# Fitting a nanobody to a bacterial thioesterase domain protein

How does a binder grip a surface where acids and bases lie among nonpolar side chains? Covering a greasy patch releases water, but covering a charge or an exposed backbone group costs energy unless a partner replaces that water. This problem arises on the strands and loops of our target, a thioesterase domain-containing protein from Alphaproteobacteria.

Target sequence: MSAPRTAIGQAMELPPYAEWLGCSIDWVDDTPQLVMPFGEHVMGWPGLLQGGAIAGLLEVAGIAALTHRLAGEGTARIKPVTITTNYLRTGRDRHPTRAVGVILRLGQRTANVEAVAWQEDRDQPIATARLNYRILRG

Starting nanobody (VHH): EVQLVESGGGLVQAGGSLRLSCVASGIINDNREMAWYRQPPGNERDWVATIWRDYIWYADSVKGRFTVSRDNAKNTLYLQMNSLEPEDTATYYCWDGYRDIWGQGTLVTVSS

Modelled complex:
């Protein structure tokens, strides 16, 4: 097993950057939801999330969604190709930041994913991203 | 079905203390994000404090006076309120961030 266990989730391999962000996984309706604590490691201005941390969290959420979807399909590597991030609201030291990836299209060699990050209300996200991935199947 | 029931509200003089409880009908644990909010009369609901694992965040207006804690064995979230001020008068609500579920609230009135 190559990935750490979460408190309530199944084991999943995430990129090392997820560990730097302090991410863990909450499994919600068999969907991996990333949870990033607020702390100095992700702070920009006092009390505010850094934009780079939010963008990183969104990318990790996309990887988590694809890794979960591709589980049991043999060895596959997922390489990011493009990411377009939209910053919508300021993240604050009030809540952990949660993110989830939603697979829009999964082909043999490519995948399109939308990622959403929020703190209090998923319907009022702090940021979203559109991600395109290349899938290398062996 | 998870329900949240707040209790412990009442009338207290300024400078006094109260301890609010929020009992969940289902199991809670450290991974479950929970929070206290309050709604002053005639105003919007305001965030007070959040607890998730070993992380706790407080609104600036209550830092140093309020303490959140939980007892997972009793499925209970607590809010200890000290040095109460008339501005703390509100209906206090417990929130379960995992399911986005709210309690019915408990009224705290702080008189001068």
């Amino acid at each position: 097993m190559s990935a750490p266990r979460t408190a309530i989730g199944q084991a999943m391999e995430l990129p090392p950057y997820a560990e730097w962000l302090g991410c863990s996984i909450d499994w919600v309706d068999d969907t991996p939801q990333l949870v990033m604590p607020f702390g100095e490691h992700v702070m920009g201005w006092p009390g505010l999330l850094q934009g780079g941390a939010i963008a990183g969290l969104l990318e990790v959420a996309g990887i988590a969604a694809l890794t979960h979807r591709l589980a049991g399909e043999g060895t596959a590597r997922i390489k990011p190709v493009t990411i377009t991030t939209n910053y919508l609201r300021t993240g604050r030291d009030r809540h952990p930041t949660r993110a989830v990836g939603v697979i829009l299209r999964l082909g043999q060699r490519t995948a399109n994913v939308e990622a959403v990050a929020w703190q209090e209300d998923r319907d009022q996200p702090i940021a979203t991203a559109r991600l395109n991935y290349r899938i290398l199947r062996g | 079905e998870v329900q949240l029931v707040e209790s412990g509200g009442g009338l207290v003089q300024a400078g006094g203390s109260l301890r609010l409880s929020c009992v969940a009908s289902g199991i809670i644990n450290d991974n479950r994000e929970m929070a206290w909010y309050r709604q002053p009369p005639g105003n919007e609901r305001d965030w007070v404090a959040t607890i998730w694992r070993d992380y706790i965040w407080y609104a600036d207006s209550v830092k140093g006076r309020f303490t959140v804690s939980r007892d997972n064995a009793k499925n209970t979230l607590y809010l200890q309120m000290n040095s109460l001020e008339p501005e703390d008068t509100a209906t206090y609500y417990c929130w379960d961030g995992y399911r986005d579920i709210w309690g019915q609230g408990t009224l705290v009135t702080v008189s001068s």

All structures and effects on binding described here come from computation, not experiment. Numbering runs sequentially along each chain, without an antibody scheme. Target residues are marked as such, and all others belong to the binder.

At the start, CDR2 aromatics lie against target V35, P37 and P96, while CDR1 and CDR3 reach nearby polar groups. Each step makes a substitution in the current lead, the best design so far, and is compared with it.

## Step 1: D100Q

Problem: What happens when this CDR3 aspartate becomes glutamine?

Solution: With D100Q, computed binding goes up. Aspartate has no lasting contact, whereas glutamine hydrogen-bonds to the backbone of target E120. A neutral amide probably suits the neighbourhood of the target's acidic E120 and D121 better than another acid. This design becomes the current lead.

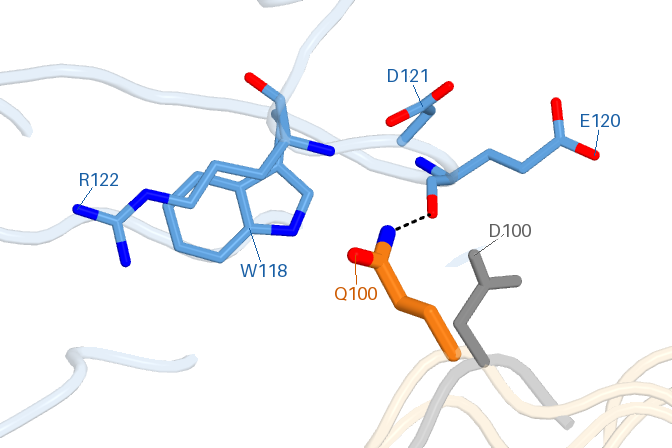
D100Q beside target W118, E120, D121 and R122, with the old side chain gray, the new one orange and target residues blue. Only one of the repeated predictions is pictured each time, with dashes for its possible hydrogen bonds; the text follows the consensus of the predictions, so the two can differ.

## Step 2: Q100S

Problem: How does a shorter polar side chain fare here?

Solution: Q100S leaves computed binding about level. Serine only grazes target E120 and gives up the backbone hydrogen bond, suggesting that being neutral matters more than making that bond. The current lead keeps glutamine.

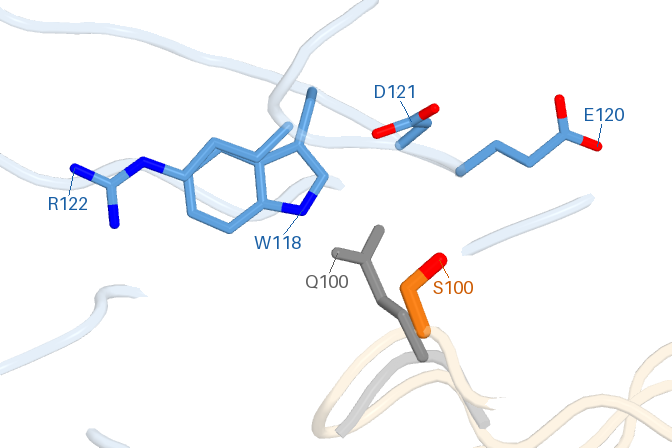
Q100S with target W118, E120, D121 and R122.

## Step 3: T50P

Problem: What does proline do at position 50 in CDR2?

Solution: Computed binding goes down sharply with T50P. Threonine hydrogen-bonds to the backbone of target R94, while the variant has no reliable placement on the target. Proline lacks a hydroxyl and may also distort the binder's backbone. Threonine stays.

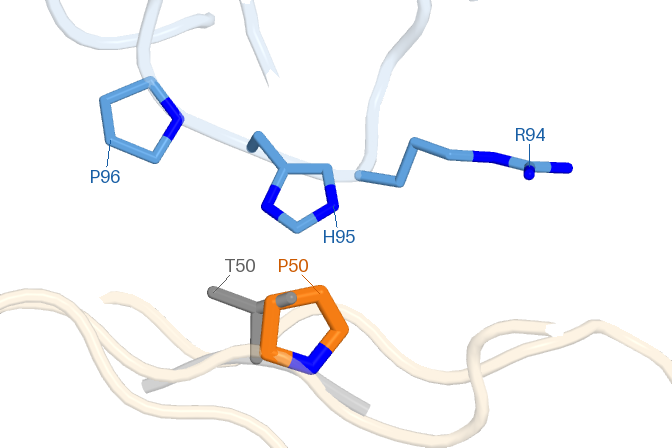
T50P overlaid on the earlier design's pose, near target R94, H95 and P96.

## Step 4: Q100K

Problem: What follows from a positive charge at CDR3 position 100?

Solution: Q100K sends computed binding far down. Lysine trades the hydrogen bond to target E120's backbone for a salt bridge with target D121, and the binder shifts position. The new pairing may come at the expense of the wider fit. Glutamine remains.

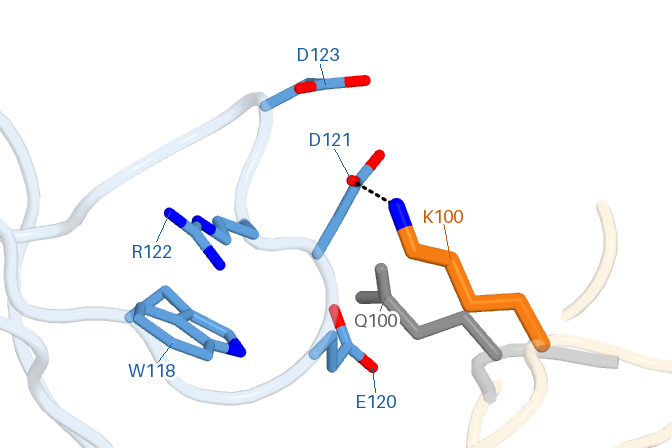
Q100K among target W118, E120, D121, R122 and D123.

## Step 5: T50S

Problem: How much does threonine's methyl group matter in CDR2?

Solution: With T50S, computed binding goes down steeply. Serine preserves the hydrogen bond to target R94's backbone, but E33 loses its salt bridge with target R98 while gaining contact with target H95. The methyl may help hold these neighbouring groups in register. The current lead is unchanged.

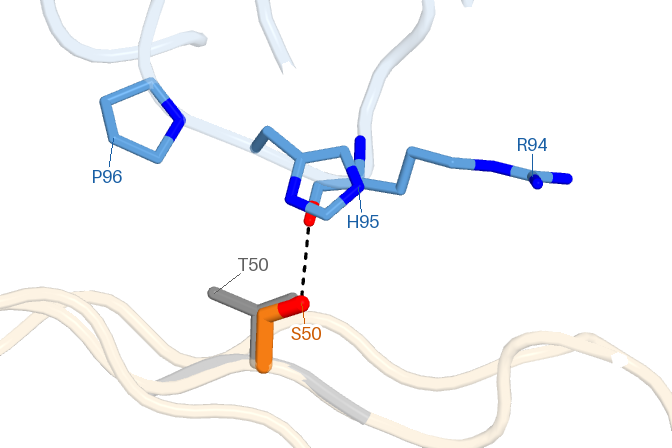
T50S beside target R94, H95 and P96.

## Step 6: Y98R

Problem: What if the CDR3 tyrosine becomes arginine?

Solution: Computed binding goes up with Y98R. Like tyrosine, arginine rests against target V28 and hydrogen-bonds to the backbone of target W27. It also lies against target D26 and forms a salt bridge with it. A flexible, charged side chain may suit this polar spot better than a ring, though the comparison does not isolate the bridge. The current lead now carries D100Q+Y98R.

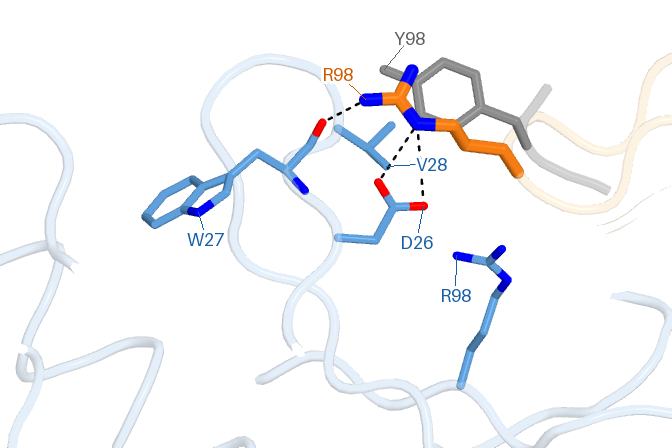
Y98R with target D26, W27, V28 and R98.

## Step 7: Q100D

Problem: With arginine at 98, what does restoring aspartate at 100 do?

Solution: Q100D takes computed binding down a long way. Glutamine now only brushes target W118, E120, D121 and R122, and aspartate finds no stable partner. Such light contacts explain little, but repulsion from the target's acids is plausible. Glutamine stays, and the variants here together favor a neutral polar residue.

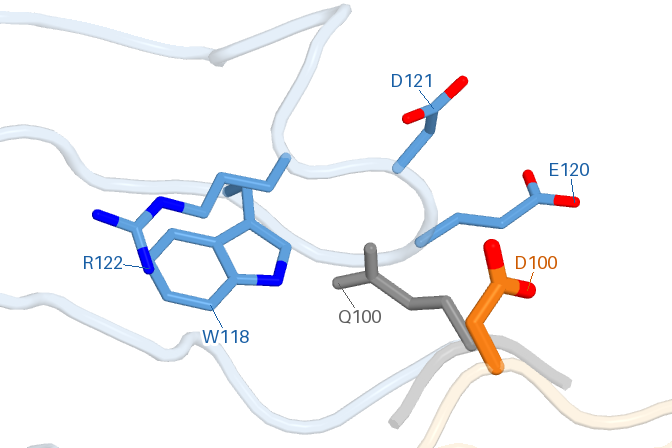
Q100D near target W118, E120, D121 and R122.

## Step 8: E33L

Problem: How does leucine compare with this CDR1 glutamate?

Solution: Computed binding goes far down with E33L. Glutamate hydrogen-bonds to target H95, leans on target P96 and forms a salt bridge with target R98. Leucine can supply neither polar interaction, which may be why the variant yields no dependable pose. E33 is retained.

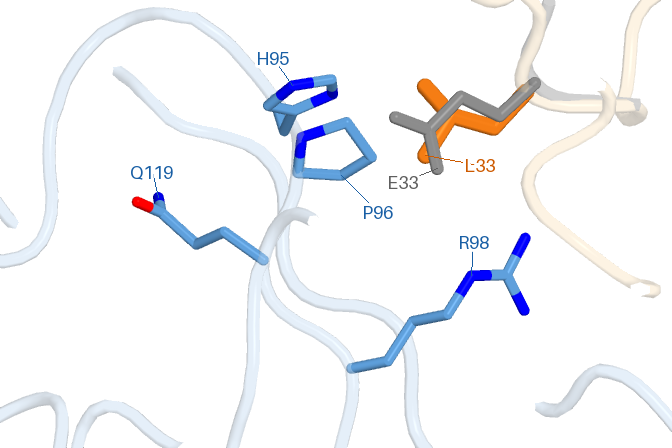
E33L overlaid on the earlier design's pose, beside target H95, P96, R98 and Q119.

## Step 9: R98D

Problem: What does reversing the charge at CDR3 position 98 do?

Solution: After R98D, computed binding hardly moves. Arginine's contacts with target D26, W27 and V28 disappear. Aspartate sits near the like charge of target D26 but forms a salt bridge with the target's own R98.

Elsewhere, N31 gains a hydrogen bond to target D26 and Q100 to target E120's backbone, while R99 loses its salt bridge with target D29. These exchanges may balance, since the target offers partners of both signs. The current lead keeps arginine.

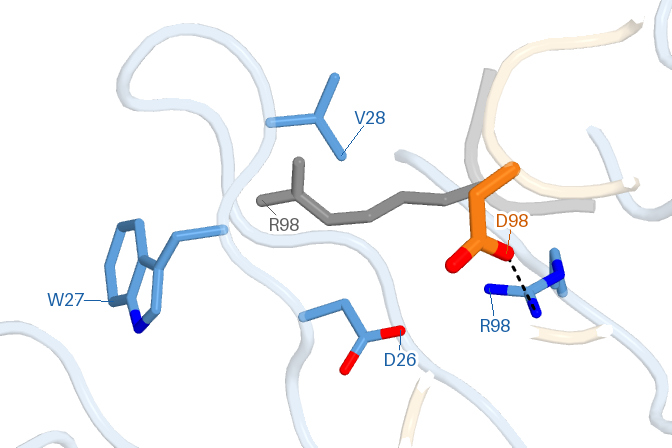
The binder's R98D with target D26, W27, V28 and R98.

## Step 10: A35L

Problem: What does a larger side chain do at CDR1 position 35?

Solution: A35L brings computed binding down heavily. Alanine makes only glancing contact with target H95, and the leucine variant cannot be placed with confidence. There may be no room for more bulk, either against the target or within the nanobody. Alanine remains.

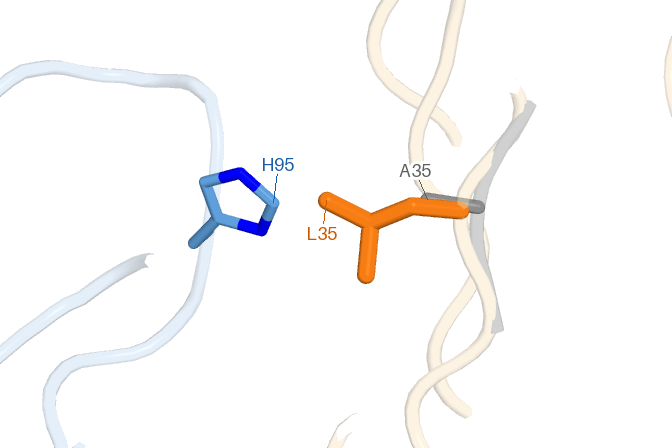
A35L overlaid on the earlier design's pose, next to target H95.

## Step 11: T50L

Problem: How does a larger, nonpolar residue fare at CDR2 position 50?

Solution: Computed binding goes down greatly with T50L. Leucine presses against target H95 and P96 in place of threonine's hydrogen bond to target R94. W47 gains contact with target H95, and target R94 acquires a hydrogen bond from Y58's backbone and a salt bridge with D60.

However, E33 loses its hydrogen bond to target H95, W95 leaves that histidine, and W57 leaves target D93. Threonine stays: all the variants here suggest that both its shape and its hydroxyl matter.

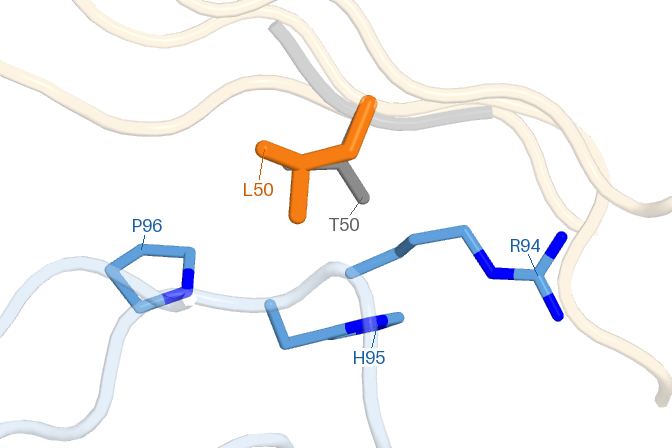
T50L against target R94, H95 and P96.

## Step 12: W95Y

Problem: What happens when the CDR3 tryptophan becomes tyrosine?

Solution: With W95Y, computed binding goes down by a wide margin. Tryptophan lies against target H95 and E120, whereas tyrosine offers a hydrogen bond to target E120's backbone. Binder R98 also crowds against target R98, bringing positive charges together. Lost ring contact and added repulsion may both contribute. W95 is kept.

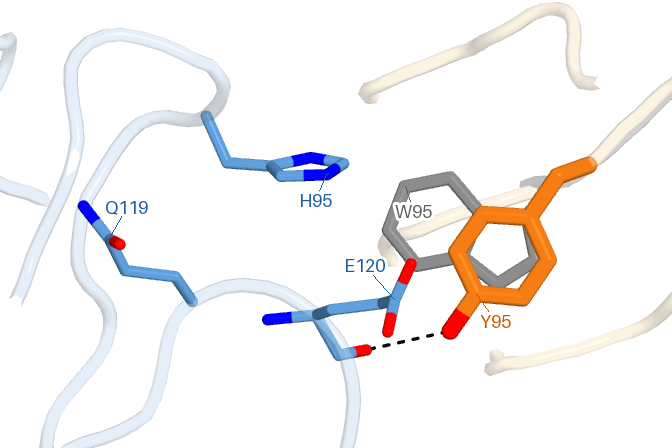
W95Y with target H95, Q119 and E120.

## Step 13: W52Y

Problem: What does the same exchange do in CDR2?

Solution: W52Y makes computed binding go up. Tyrosine preserves tryptophan's packing against target V35, P37 and P96 and adds a hydrogen bond to target S24. Q100 also gains one to target D121. A ring tipped with a hydroxyl seems well matched to a nonpolar patch with a polar rim. The current lead becomes D100Q+Y98R+W52Y.

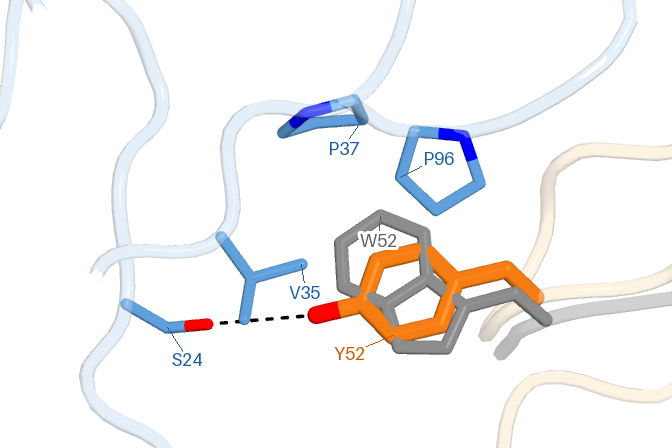
W52Y beside target S24, V35, P37 and P96.

## Step 14: Y55G

Problem: What follows from removing this CDR2 side chain?

Solution: Computed binding goes down with Y55G. Tyrosine covers target P37, while glycine holds no contact. W57 loses its packing on target H95 and P96, and Q100 its bond to target D121, although G97's backbone gains a hydrogen bond to target R98. The ring may steady the loop as well as cover the proline, and it stays.

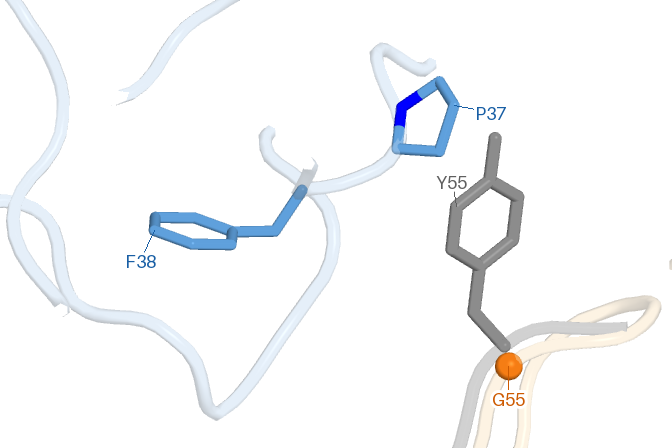
Y55G near target P37 and F38.

## Step 15: W57N

Problem: How does a small amide compare with tryptophan at CDR2 position 57?

Solution: W57N drives computed binding far down. Tryptophan spans target F38, D93, R94, H95 and P96, and with asparagine no trustworthy pose emerges. The amide probably cannot replace so broad a surface. The current lead retains W57.

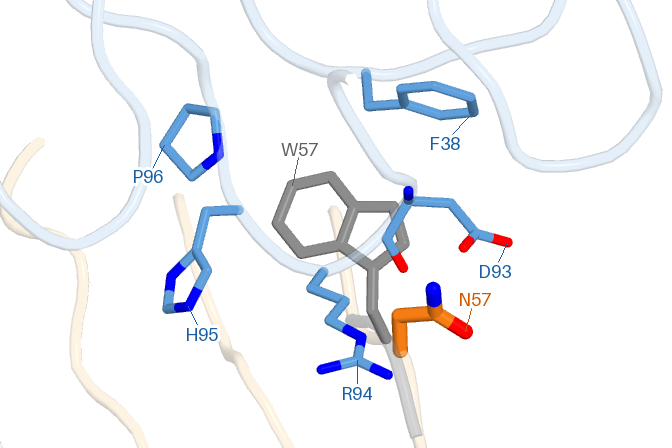
W57N overlaid on the earlier design's pose, with target F38, D93, R94, H95 and P96.

## Step 16: G97Y

Problem: What does an aromatic ring do in place of this CDR3 glycine?

Solution: Under G97Y, computed binding goes down. Glycine scarcely meets target R98, while tyrosine lies against it and hydrogen-bonds to target W118. R53 gains a hydrogen bond to target S24, and W57 gains contact with target P37 and a bond to target F38's backbone.

Yet Y52 leaves target P37, binder R98 stops packing against target D26, and R99 loses its bridge to target D29. Accommodating the ring apparently costs more than it returns. Glycine remains.

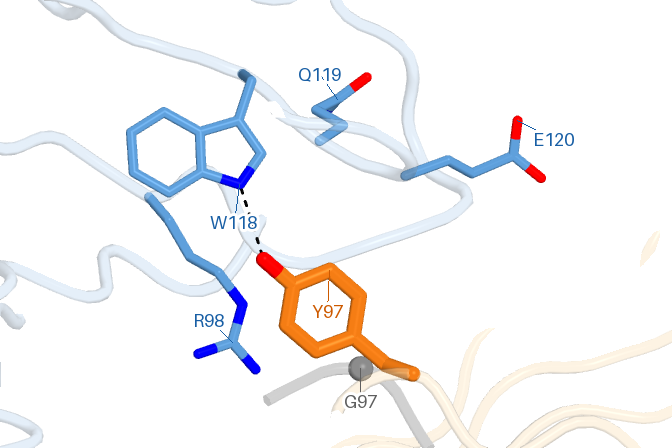
G97Y among target R98, W118, Q119 and E120.

## Step 17: R98K

Problem: How does lysine compare with arginine at CDR3 position 98?

Solution: Computed binding holds roughly steady with R98K. Lysine keeps the packing on target D26 and V28 and the bond to target W27's backbone, but lacks the salt bridge. R53 gains a hydrogen bond to target G22's backbone, while Q100 loses its bond to target D121. As with aspartate, the bridge to target D26 appears dispensable. Arginine stays.

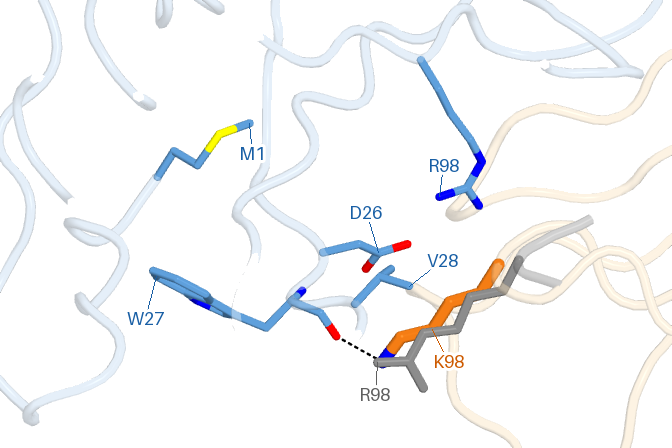
The binder's R98K with target M1, D26, W27, V28 and R98.

## The final design: D100Q+Y98R+W52Y

The best design combines these substitutions. Its computed binding is far above the start's, and its interface is predicted with confidence.

Final sequence: EVQLVESGGGLVQAGGSLRLSCVASGIINDNREMAWYRQPPGNERDWVATIYRDYIWYADSVKGRFTVSRDNAKNTLYLQMNSLEPEDTATYYCWDGRRQIWGQGTLVTVSS

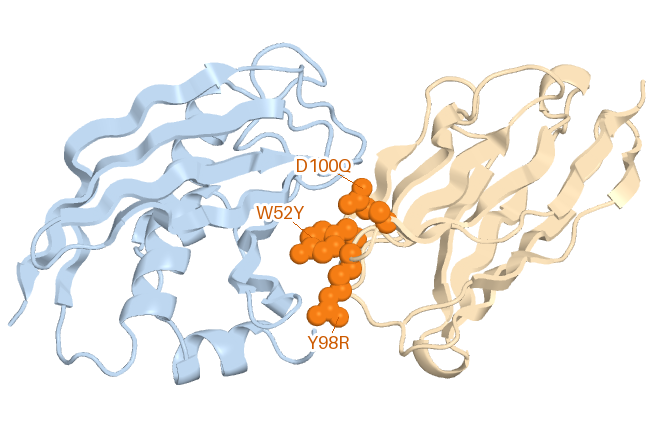
The final complex, with the target pale blue, the binder pale orange and the side chains that differ from the start as orange spheres.

## What this target wants

The predictions favor aromatic cover around the target loop containing R94, H95 and P96: tryptophan at binder positions 57 and 95, and tyrosine at 52 and 55 over target P37. They also favor glutamate at 33, pairing with target H95 and R98, and threonine at 50, bonding to target R94's backbone. Framework Y37 and W47 and CDR3 R99 make further contacts, though their importance is untested.

Position 100 does best with a neutral polar side chain, glutamine or serine. Position 98 accepts arginine, lysine or aspartate about equally, so no particular charge seems required.

The predictions argue against charge at 100, added bulk at 35 or 97, leucine at 33, smaller residues at 55, 57 or 95, and even a close substitute for T50. A new salt bridge or hydrogen bond is worth judging by what happens to the contacts around it.